Side-chain replacements in a nanobody against a Myxococcota inorganic diphosphatase

A loop tyrosine marks this site on an inorganic diphosphatase from Myxococcota, with a group of phenylalanines on one hand and a run of acidic residues on the other. The binder is a nanobody, and both chains are numbered sequentially. All structures and binding outcomes here come from computation, not experiment.

Target sequence: MDRRVEVVVEVPRFSPVKRGPSGAVEFISPLPAPFNYGSIPGTLAEDGEPRDVLLLGPRLPRGARGSGLVLGVVRFLDAGVPDPKVIAGERLGAFDRAQLEAFFHVYALAKRLAGRRPTRYEGFVAARDFAHIDALRL

Starting nanobody: EVQLVESGGGLVQPGGSLRLSCTASGMTFPIHAMGWYRQAPGNQRELAATIFRSGNTIYADSVKGRFTISRDKNTVYLQMNSLKPEDTAVYYCHLKLKLGPLYSLHYWGQGTQVTVSS

The predicted pose of the binder on its target:
């Protein structure tokens, strides 16, 4: 069963600049992200905050509301801590898949070079193959 | 320079209690979560407990009801009651800073040994 979600965009696609609480630049990704990212309003993740999500498709400005189907989860290990990323969009074509994977591989490499280990991209699990996707309360 | 200073480990008999503490300093980003992971010899490091800036908590099933995590500003505490031999491990303080929805930084303490032995 496909699940469509609304996303409030916090960082537009191809926006490598990070902002701190004061708006200052904090961190620059070595590779621009090939997706928008933000959160799903009205949801609560385990941390008591709205569920984070990566939204594929055209670039949307900060604060915009986008929409997409829950496509699956990127499995990522970050300095020994599992940090899965929910992916939403209309489709995950081969080109989109390649961009996503390249981004996370380079991101993981950058973290390993900065001494944050173990860090690696661990694959993509499609929504229909992820038995516990319903636990995300989407 | 982010630093994590841990204390409170030691040797205790089964059924006993210990309290771990960890103080974080040197952060330039808001604390998202603090907690404790543990690693027994020959095993992978596993989560014991986490407390988020929201106040929400997560416990591993194996410690739920026996361990209580709490936080006061930059210091996290783990109250460990009814200790069992299987709780024997090195306990690592964990700090997560979040730099927006995508990027996180994780920091680890040096570890403190907890030994539960009859």
């Amino acid at each position: 069963m496909d699940r469509r979600v609304e996303v409030v965009v916090e960082v537009p696609r191809f926006s490598p600049v990070k902002r701190g609480p004061s708006g200052a630049v904090e961190f620059i990704s070595p590779l621009p992200a090939p997706f928008n990212y933000g959160s799903i309003p009205g949801t609560l993740a385990e941390d008591g905050e709205p569920r984070d999500v990566l939204l594929l498709g055209p670039r949307l400005p900060r604060g915009a509301r986008g929409s997409g189907l829950v496509l699956g989860v990127v499995r990522f290990l970050d300095a020994g801590v599992p940090d899965p990323k929910v992916i939403a969009g209309e489709r995950l074509g081969a080109f989109d898949r390649a961009q996503l994977e390249a981004f996370f591989h380079v991101y993981a490499l950058a973290k390993r070079l900065a001494g944050r280990r173990p860090t690696r991209y661990e694959g993509f699990v499609a929504a229909r193959d992820f038995a516990h996707i319903d636990a995300l309360r989407l | 320079e982010v630093q994590l200073v841990e204390s409170g480990g030691g040797l205790v008999q089964p059924g006993g209690s210990l309290r771990l503490s960890c103080t974080a300093s040197g952060m330039t980003f808001p604390i998202h979560a603090m907690g404790w992971y543990r690693q027994a010899p020959g095993n992978q490091r596993e989560l014991a407990a986490t407390i988020f800036r929201s106040g929400n908590t997560i416990y591993a099933d194996s410690v739920k009801g026996r361990f209580t995590i709490s936080r006061d500003k930059n210091t996290v505490y783990l109250q460990m009651n009814s200790l069992k031999p299987e709780d024997t491990a090195v306990y690592y303080c964990h700090l997560k800073l979040k730099l927006g929805p995508l990027y996180s930084l994780h920091y680890w303490g040096q570890g403190t040994q907890v030994t539960v032995s009859s």

In the starting model, the nanobody's CDR3 lies across the aromatic residues around target Y37, while CDR2 meets the acidic loop containing target E46, D47 and E49. Replacements always refer to the nanobody. Each variant is built on, and compared with, the best design so far.

Swap in L99I/Y103T/Y107N, all in CDR3, and the nanobody is predicted to bind far more weakly. L99 packs against target F27, which I99 only grazes. T103 keeps little of the tyrosine's packing on target F27 and Y107 and loses its hydrogen bond to target S29, while N107 gives up a hydrogen bond to target R116. The new side chains probably lack the reach or shape to cover these surfaces.

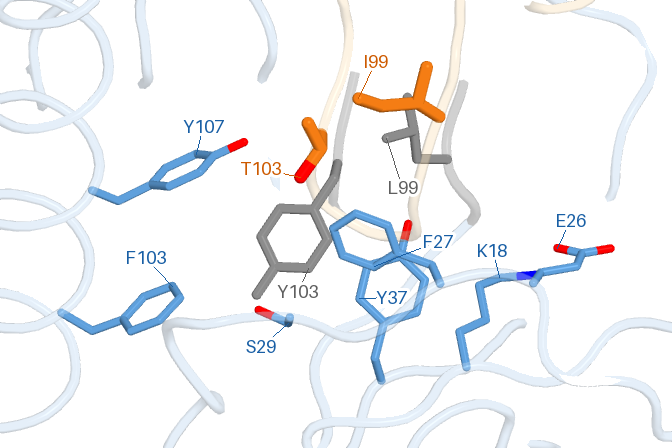
Y103T and L99I near target F27, S29 and Y107, with old side chains in gray, new ones in orange and target residues in blue. These views use one predicted model apiece and draw its polar contacts as dashes; the text counts only contacts that most of the models share.

As a result of N56H/S104F/Y107L, predicted affinity decreases. In CDR2, H56 rests on target D47 and G48 but lacks the asparagine's hydrogen bond to the target E46 backbone. F104 merely keeps the serine's backbone bond to target K111, and L107 loses the hydrogen bond to target R116. The lost polar contacts may account for the decline.

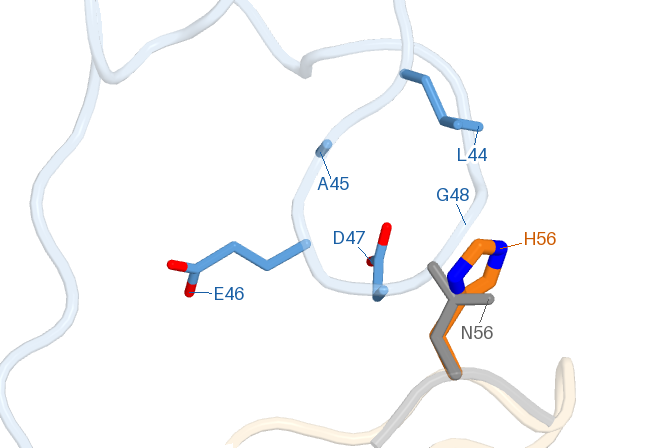
N56H beside target E46, D47 and G48.

In terms of modelled binding, F52H/L102W/S104E is a large step backward. Beforehand, F52 lies against target E46 and D47, and L102 occupies a largely hydrophobic pocket lined by target F35, Y37, L54, F103 and F104. The variant cannot be placed reliably, so its contacts offer no explanation, although tryptophan may be too bulky for that pocket.

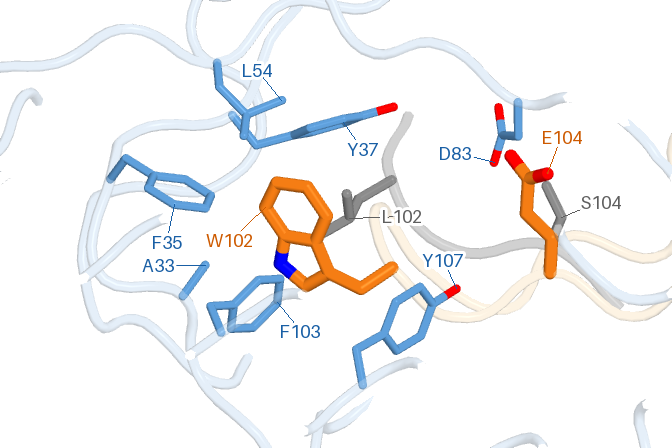
L102W and S104E with target F35, Y37, L54 and F103.

The next variant, F29Y/G100S, is predicted to bind more strongly and becomes the best design so far. In CDR1, Y29 only brushes target E26 and F27, whereas the phenylalanine packs on E26. Serine adds a small side chain at position 100, turning a glancing contact with target K18 into packing on target K18 and Y37. Nanobody Y103 also gains a hydrogen bond to the target L31 backbone. The contacts point toward the serine, but neither replacement is tested alone.

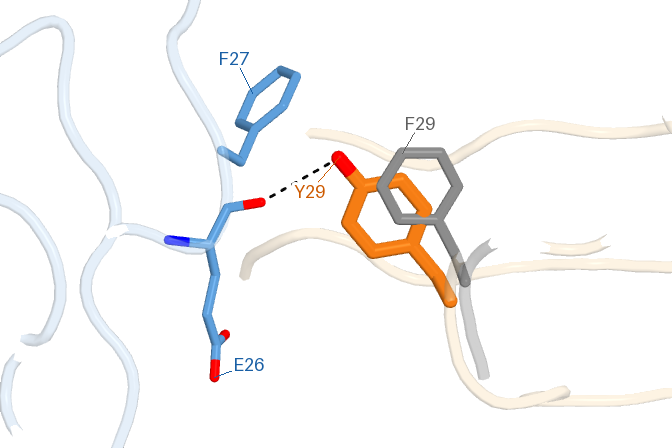
F29Y beside target E26 and F27.

Swap in L99D/L102V/Y103L and the expected result is a much weaker binder. The charged D99 abandons target F27, the shorter V102 loses the leucine's pocket packing, and L103 retains only target F27 among the tyrosine's partners. The nanobody shifts on the target, plausibly because too little nonpolar contact remains to hold CDR3 in place.

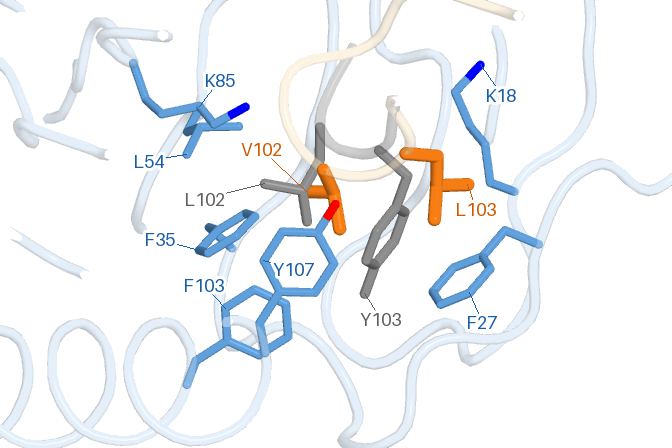
L102V and Y103L among target F27, F35, L54, F103 and Y107.

With Y29F/R53H/Y103H, predicted affinity holds, and the variant is not carried forward. Restored to phenylalanine, position 29 stays marginal. In CDR2, H53 exchanges the arginine's salt bridge to target E49 for a hydrogen bond and packing. H103 still packs on target F27 and Y107 and hydrogen-bonds to target S29, Y37 and Y107, suggesting that a polar ring of modest size can stand in for tyrosine.

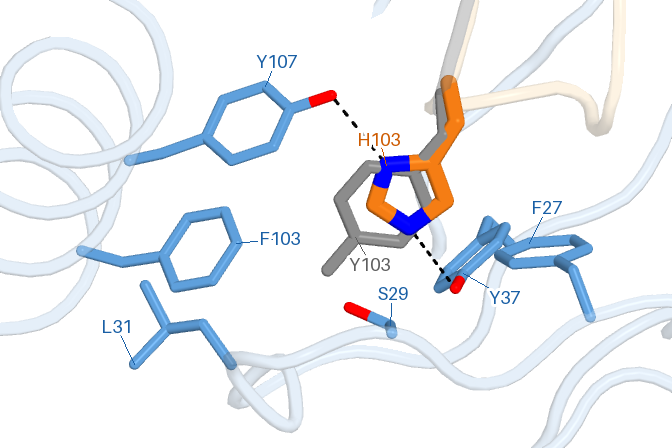
Y103H among target F27, S29, Y37 and Y107.

For computed binding, F52H/S54A/Y107R is a step backward. H52 keeps the contact with target D47 but loses E46, and A54 has no hydroxyl to continue the serine's hydrogen bond to the target D47 backbone. R107 brings a positive charge close to target R116, and neighboring L105 and H106 of the nanobody lose their contacts with that arginine. Both repulsion and a looser hold on the acidic loop could contribute.

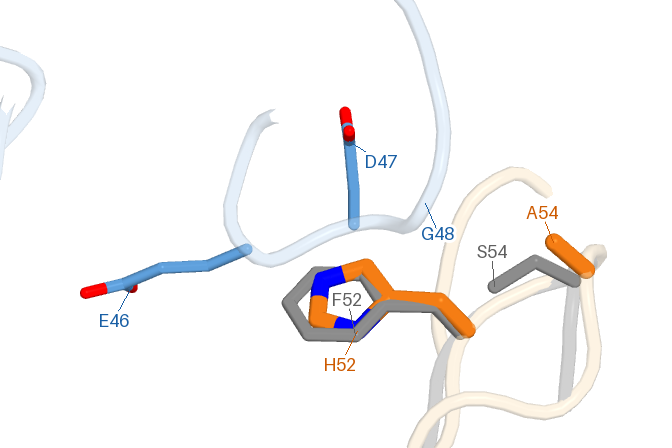
F52H and S54A against target E46, D47 and G48.

A variant carrying K98N/Y103W is predicted to bind far more weakly. K98 in CDR3 forms a salt bridge with target D52, whereas the shorter, neutral N98 finds no stable partner. W103 packs on target F27, P30, Y107 and K111 but loses the hydrogen bonds to target S29 and L31. The extra ring surface apparently does not make up for the missing polar contacts.

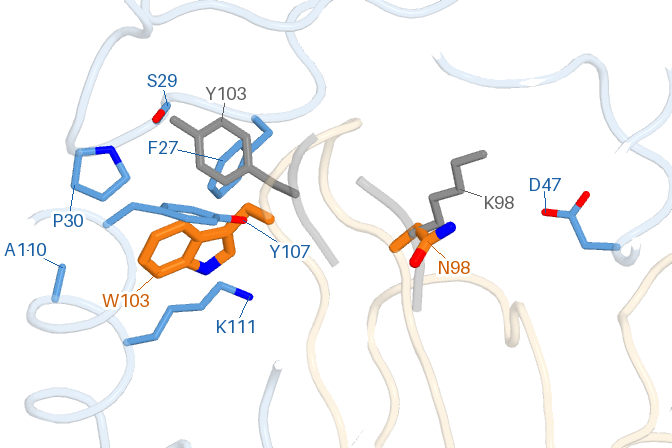
Y103W and K98N with target F27, S29, P30, D47 and Y107.

Swap in K98R/L102M and the nanobody ends up a far weaker binder in the model. R98 keeps the salt bridge to target D52 and adds one to target D47. M102 still touches target F35 and Y37, but loses target L54, F103 and F104, and its backbone hydrogen bond moves from target K85 to Y107. The poorly filled pocket is the likelier cause, though the arginine cannot be judged separately.

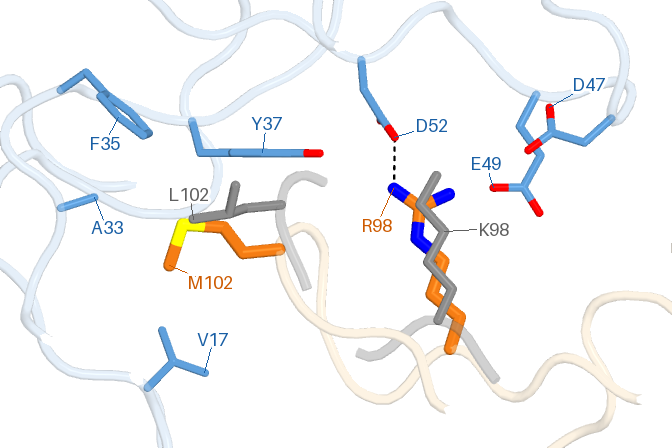
L102M and K98R with target F35, Y37, D47 and D52.

As a result of P101I/L102F/Y103W, predicted affinity falls sharply. I101 keeps most of the proline's packing but loses target E10 and a backbone hydrogen bond to target K85. F102 reaches much of the pocket, yet misses target F35 and also loses its backbone bond to K85. W103 again lacks the tyrosine's hydrogen bonds. Together, the larger side chains seem to unseat the CDR3 backbone despite extensive packing.

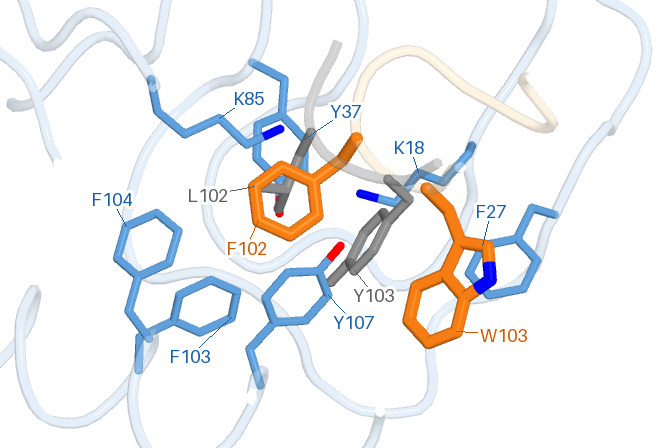
L102F and Y103W among target F27, Y37, K85, F103, F104 and Y107.

In terms of predicted binding, F52V/L102Y/H106F is a major step backward. It removes the ring lying on target E46 and D47, puts a larger, more polar residue at the pocket position, and replaces the histidine that packs on target D78 and V81. The model settles on no trustworthy arrangement, so contacts cannot identify the cause.

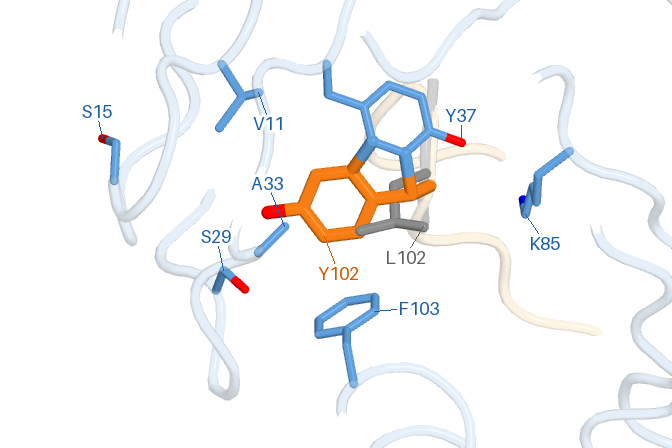
L102Y with target A33, Y37, K85 and F103.

The variant S100A/L102Y/Y103F is computed to bind much more weakly. A100 touches target F27 instead of K18 and Y37. Of the leucine's pocket partners, Y102 keeps only target Y37 and F103, and its backbone no longer bonds to target K85. Nanobody F103 stays on target F27 and Y107 but lacks the hydroxyl for hydrogen bonding. The losses at position 102 again suggest a pocket selective for shape.

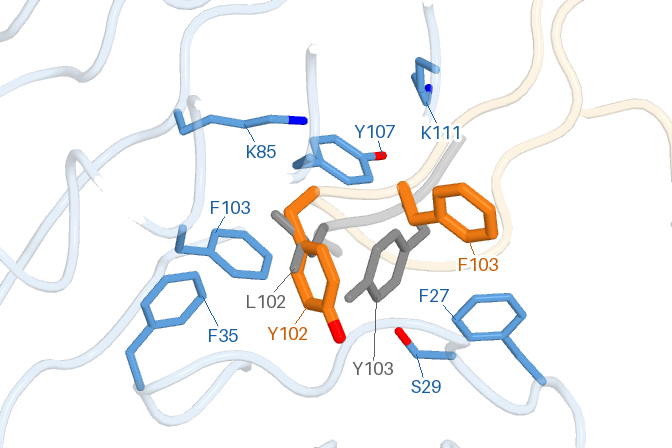
L102Y and Y103F among target F27, F35, K85, F103 and Y107.

Swap in P101S/H106N/Y107L and the nanobody is predicted to be a stronger binder, making this the best design so far. Unlike proline, serine offers a backbone NH and a hydroxyl. S101 hydrogen-bonds to target E10 through both backbone and side chain, and to the target G38 backbone, while keeping the bond to target K85. N106 trades a bond to target R116 for one to the target D78 backbone and still packs on target V81. L107, like the tyrosine by this stage, hardly meets R116. With L99 also gaining a backbone bond to target K18, the richer polar network is a plausible source of the joint gain.

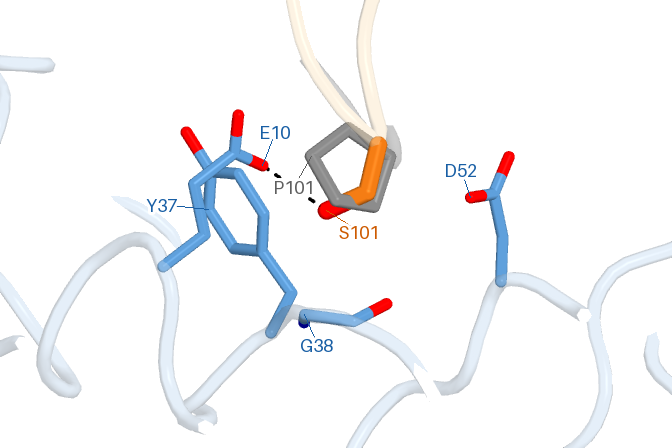
P101S with target E10, Y37, G38 and D52.

With F52Y/K98F/S101T, expected affinity decreases greatly. Y52 packs on target E46 and D47 just as phenylalanine does. F98, however, forfeits the lysine's salt bridges, which by now reach target E49 as well as D52. T101 contacts target Y37 in place of the serine's network with target E10, G38 and K85. Its added methyl group may not fit, and the lost charge pairing probably matters too.

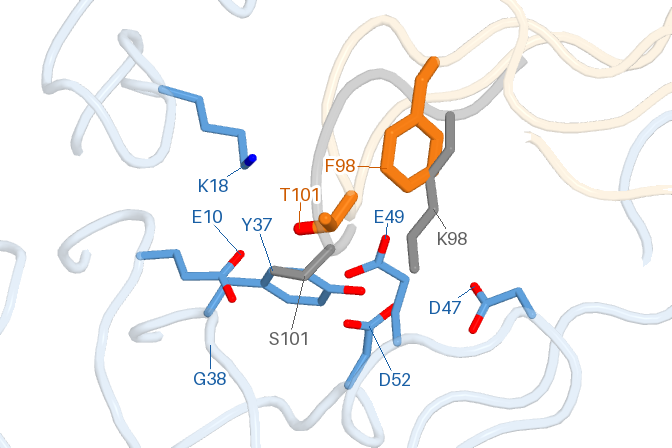
S101T and K98F with target E10, Y37, G38, E49 and D52.

For modelled binding, L102E/Y103L is a long step backward. E102 touches only target V11 and Y37, consistent with the cost of burying a carboxylate among nonpolar residues. L103 once more keeps only target F27. The nanobody shifts, and S101 loses hydrogen bonds to target E10 and G38, suggesting that this polar network depends on well-seated neighbors.

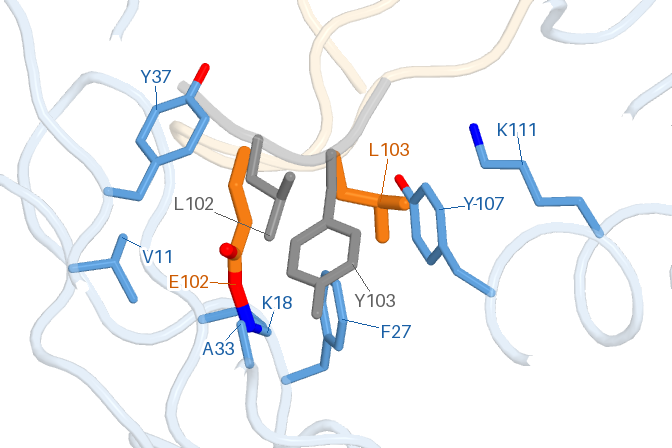
L102E and Y103L with target V11, F27, Y37 and Y107.

A variant with Y29W/Y103F is predicted to bind about as strongly as the best design so far and is not adopted. W29 packs more fully on target E26 and F27. Nanobody F103 loses the hydrogen bond to the target L31 backbone and the contact with target Y37, but keeps its packing on target F27, S29, F103 and Y107. The ring seems to matter more than the hydroxyl, unless W29 is offsetting a loss.

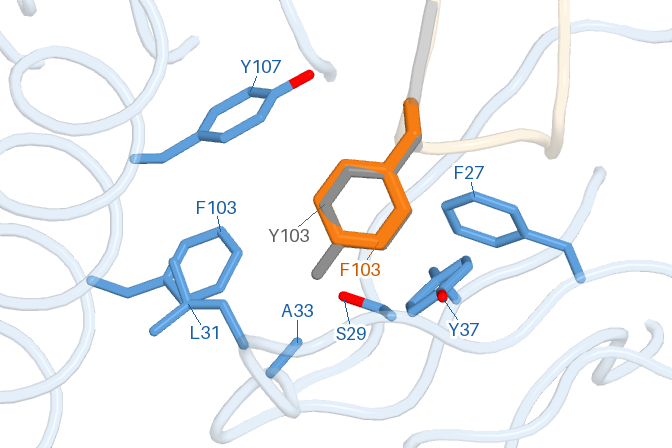
Y103F among target F27, S29, L31, Y37, F103 and Y107.

The best design overall carries F29Y/G100S/P101S/H106N/Y107L. Its interface is modelled with confidence, and it is predicted to bind far more strongly than the starting nanobody.

Final nanobody: EVQLVESGGGLVQPGGSLRLSCTASGMTYPIHAMGWYRQAPGNQRELAATIFRSGNTIYADSVKGRFTISRDKNTVYLQMNSLKPEDTAVYYCHLKLKLSSLYSLNLWGQGTQVTVSS

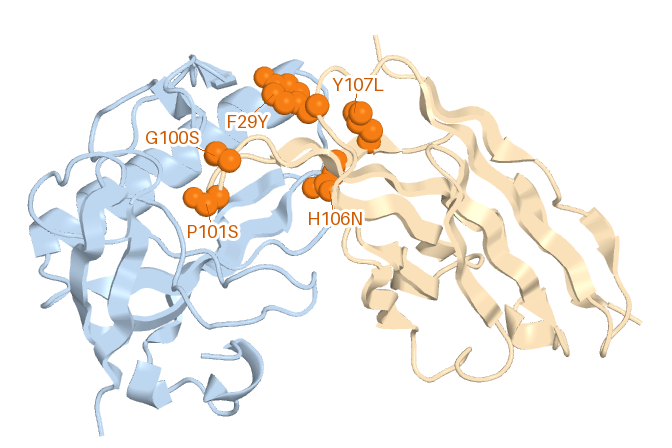
The whole final complex, with the target in pale blue, the nanobody in pale orange and side chains that differ from the start as orange spheres.

The predictions favor an interface carried by CDR3, with leucine at nanobody position 102 in the pocket of target F35, Y37, L54, F103 and F104. Every variant that alters this leucine fares far worse, though always alongside other replacements. Position 103 suits a single aromatic ring against target F27 and Y107, with tyrosine, histidine and phenylalanine all appearing tolerated. The favored neighbors are K98 for target E49 and D52, L99 for target F27, and small serines at 100 and 101 for target K18, E10 and G38. Farther out, the best design uses N106 to bond to the target D78 backbone, and F52, S54 and N56 to hold the acidic loop, while position 29 appears to accept various aromatic residues. The predictions argue against bulky, shortened or charged residues at 102, tryptophan or non-aromatic residues at 103, loss of the positive charge at 98, and a positive charge facing target R116.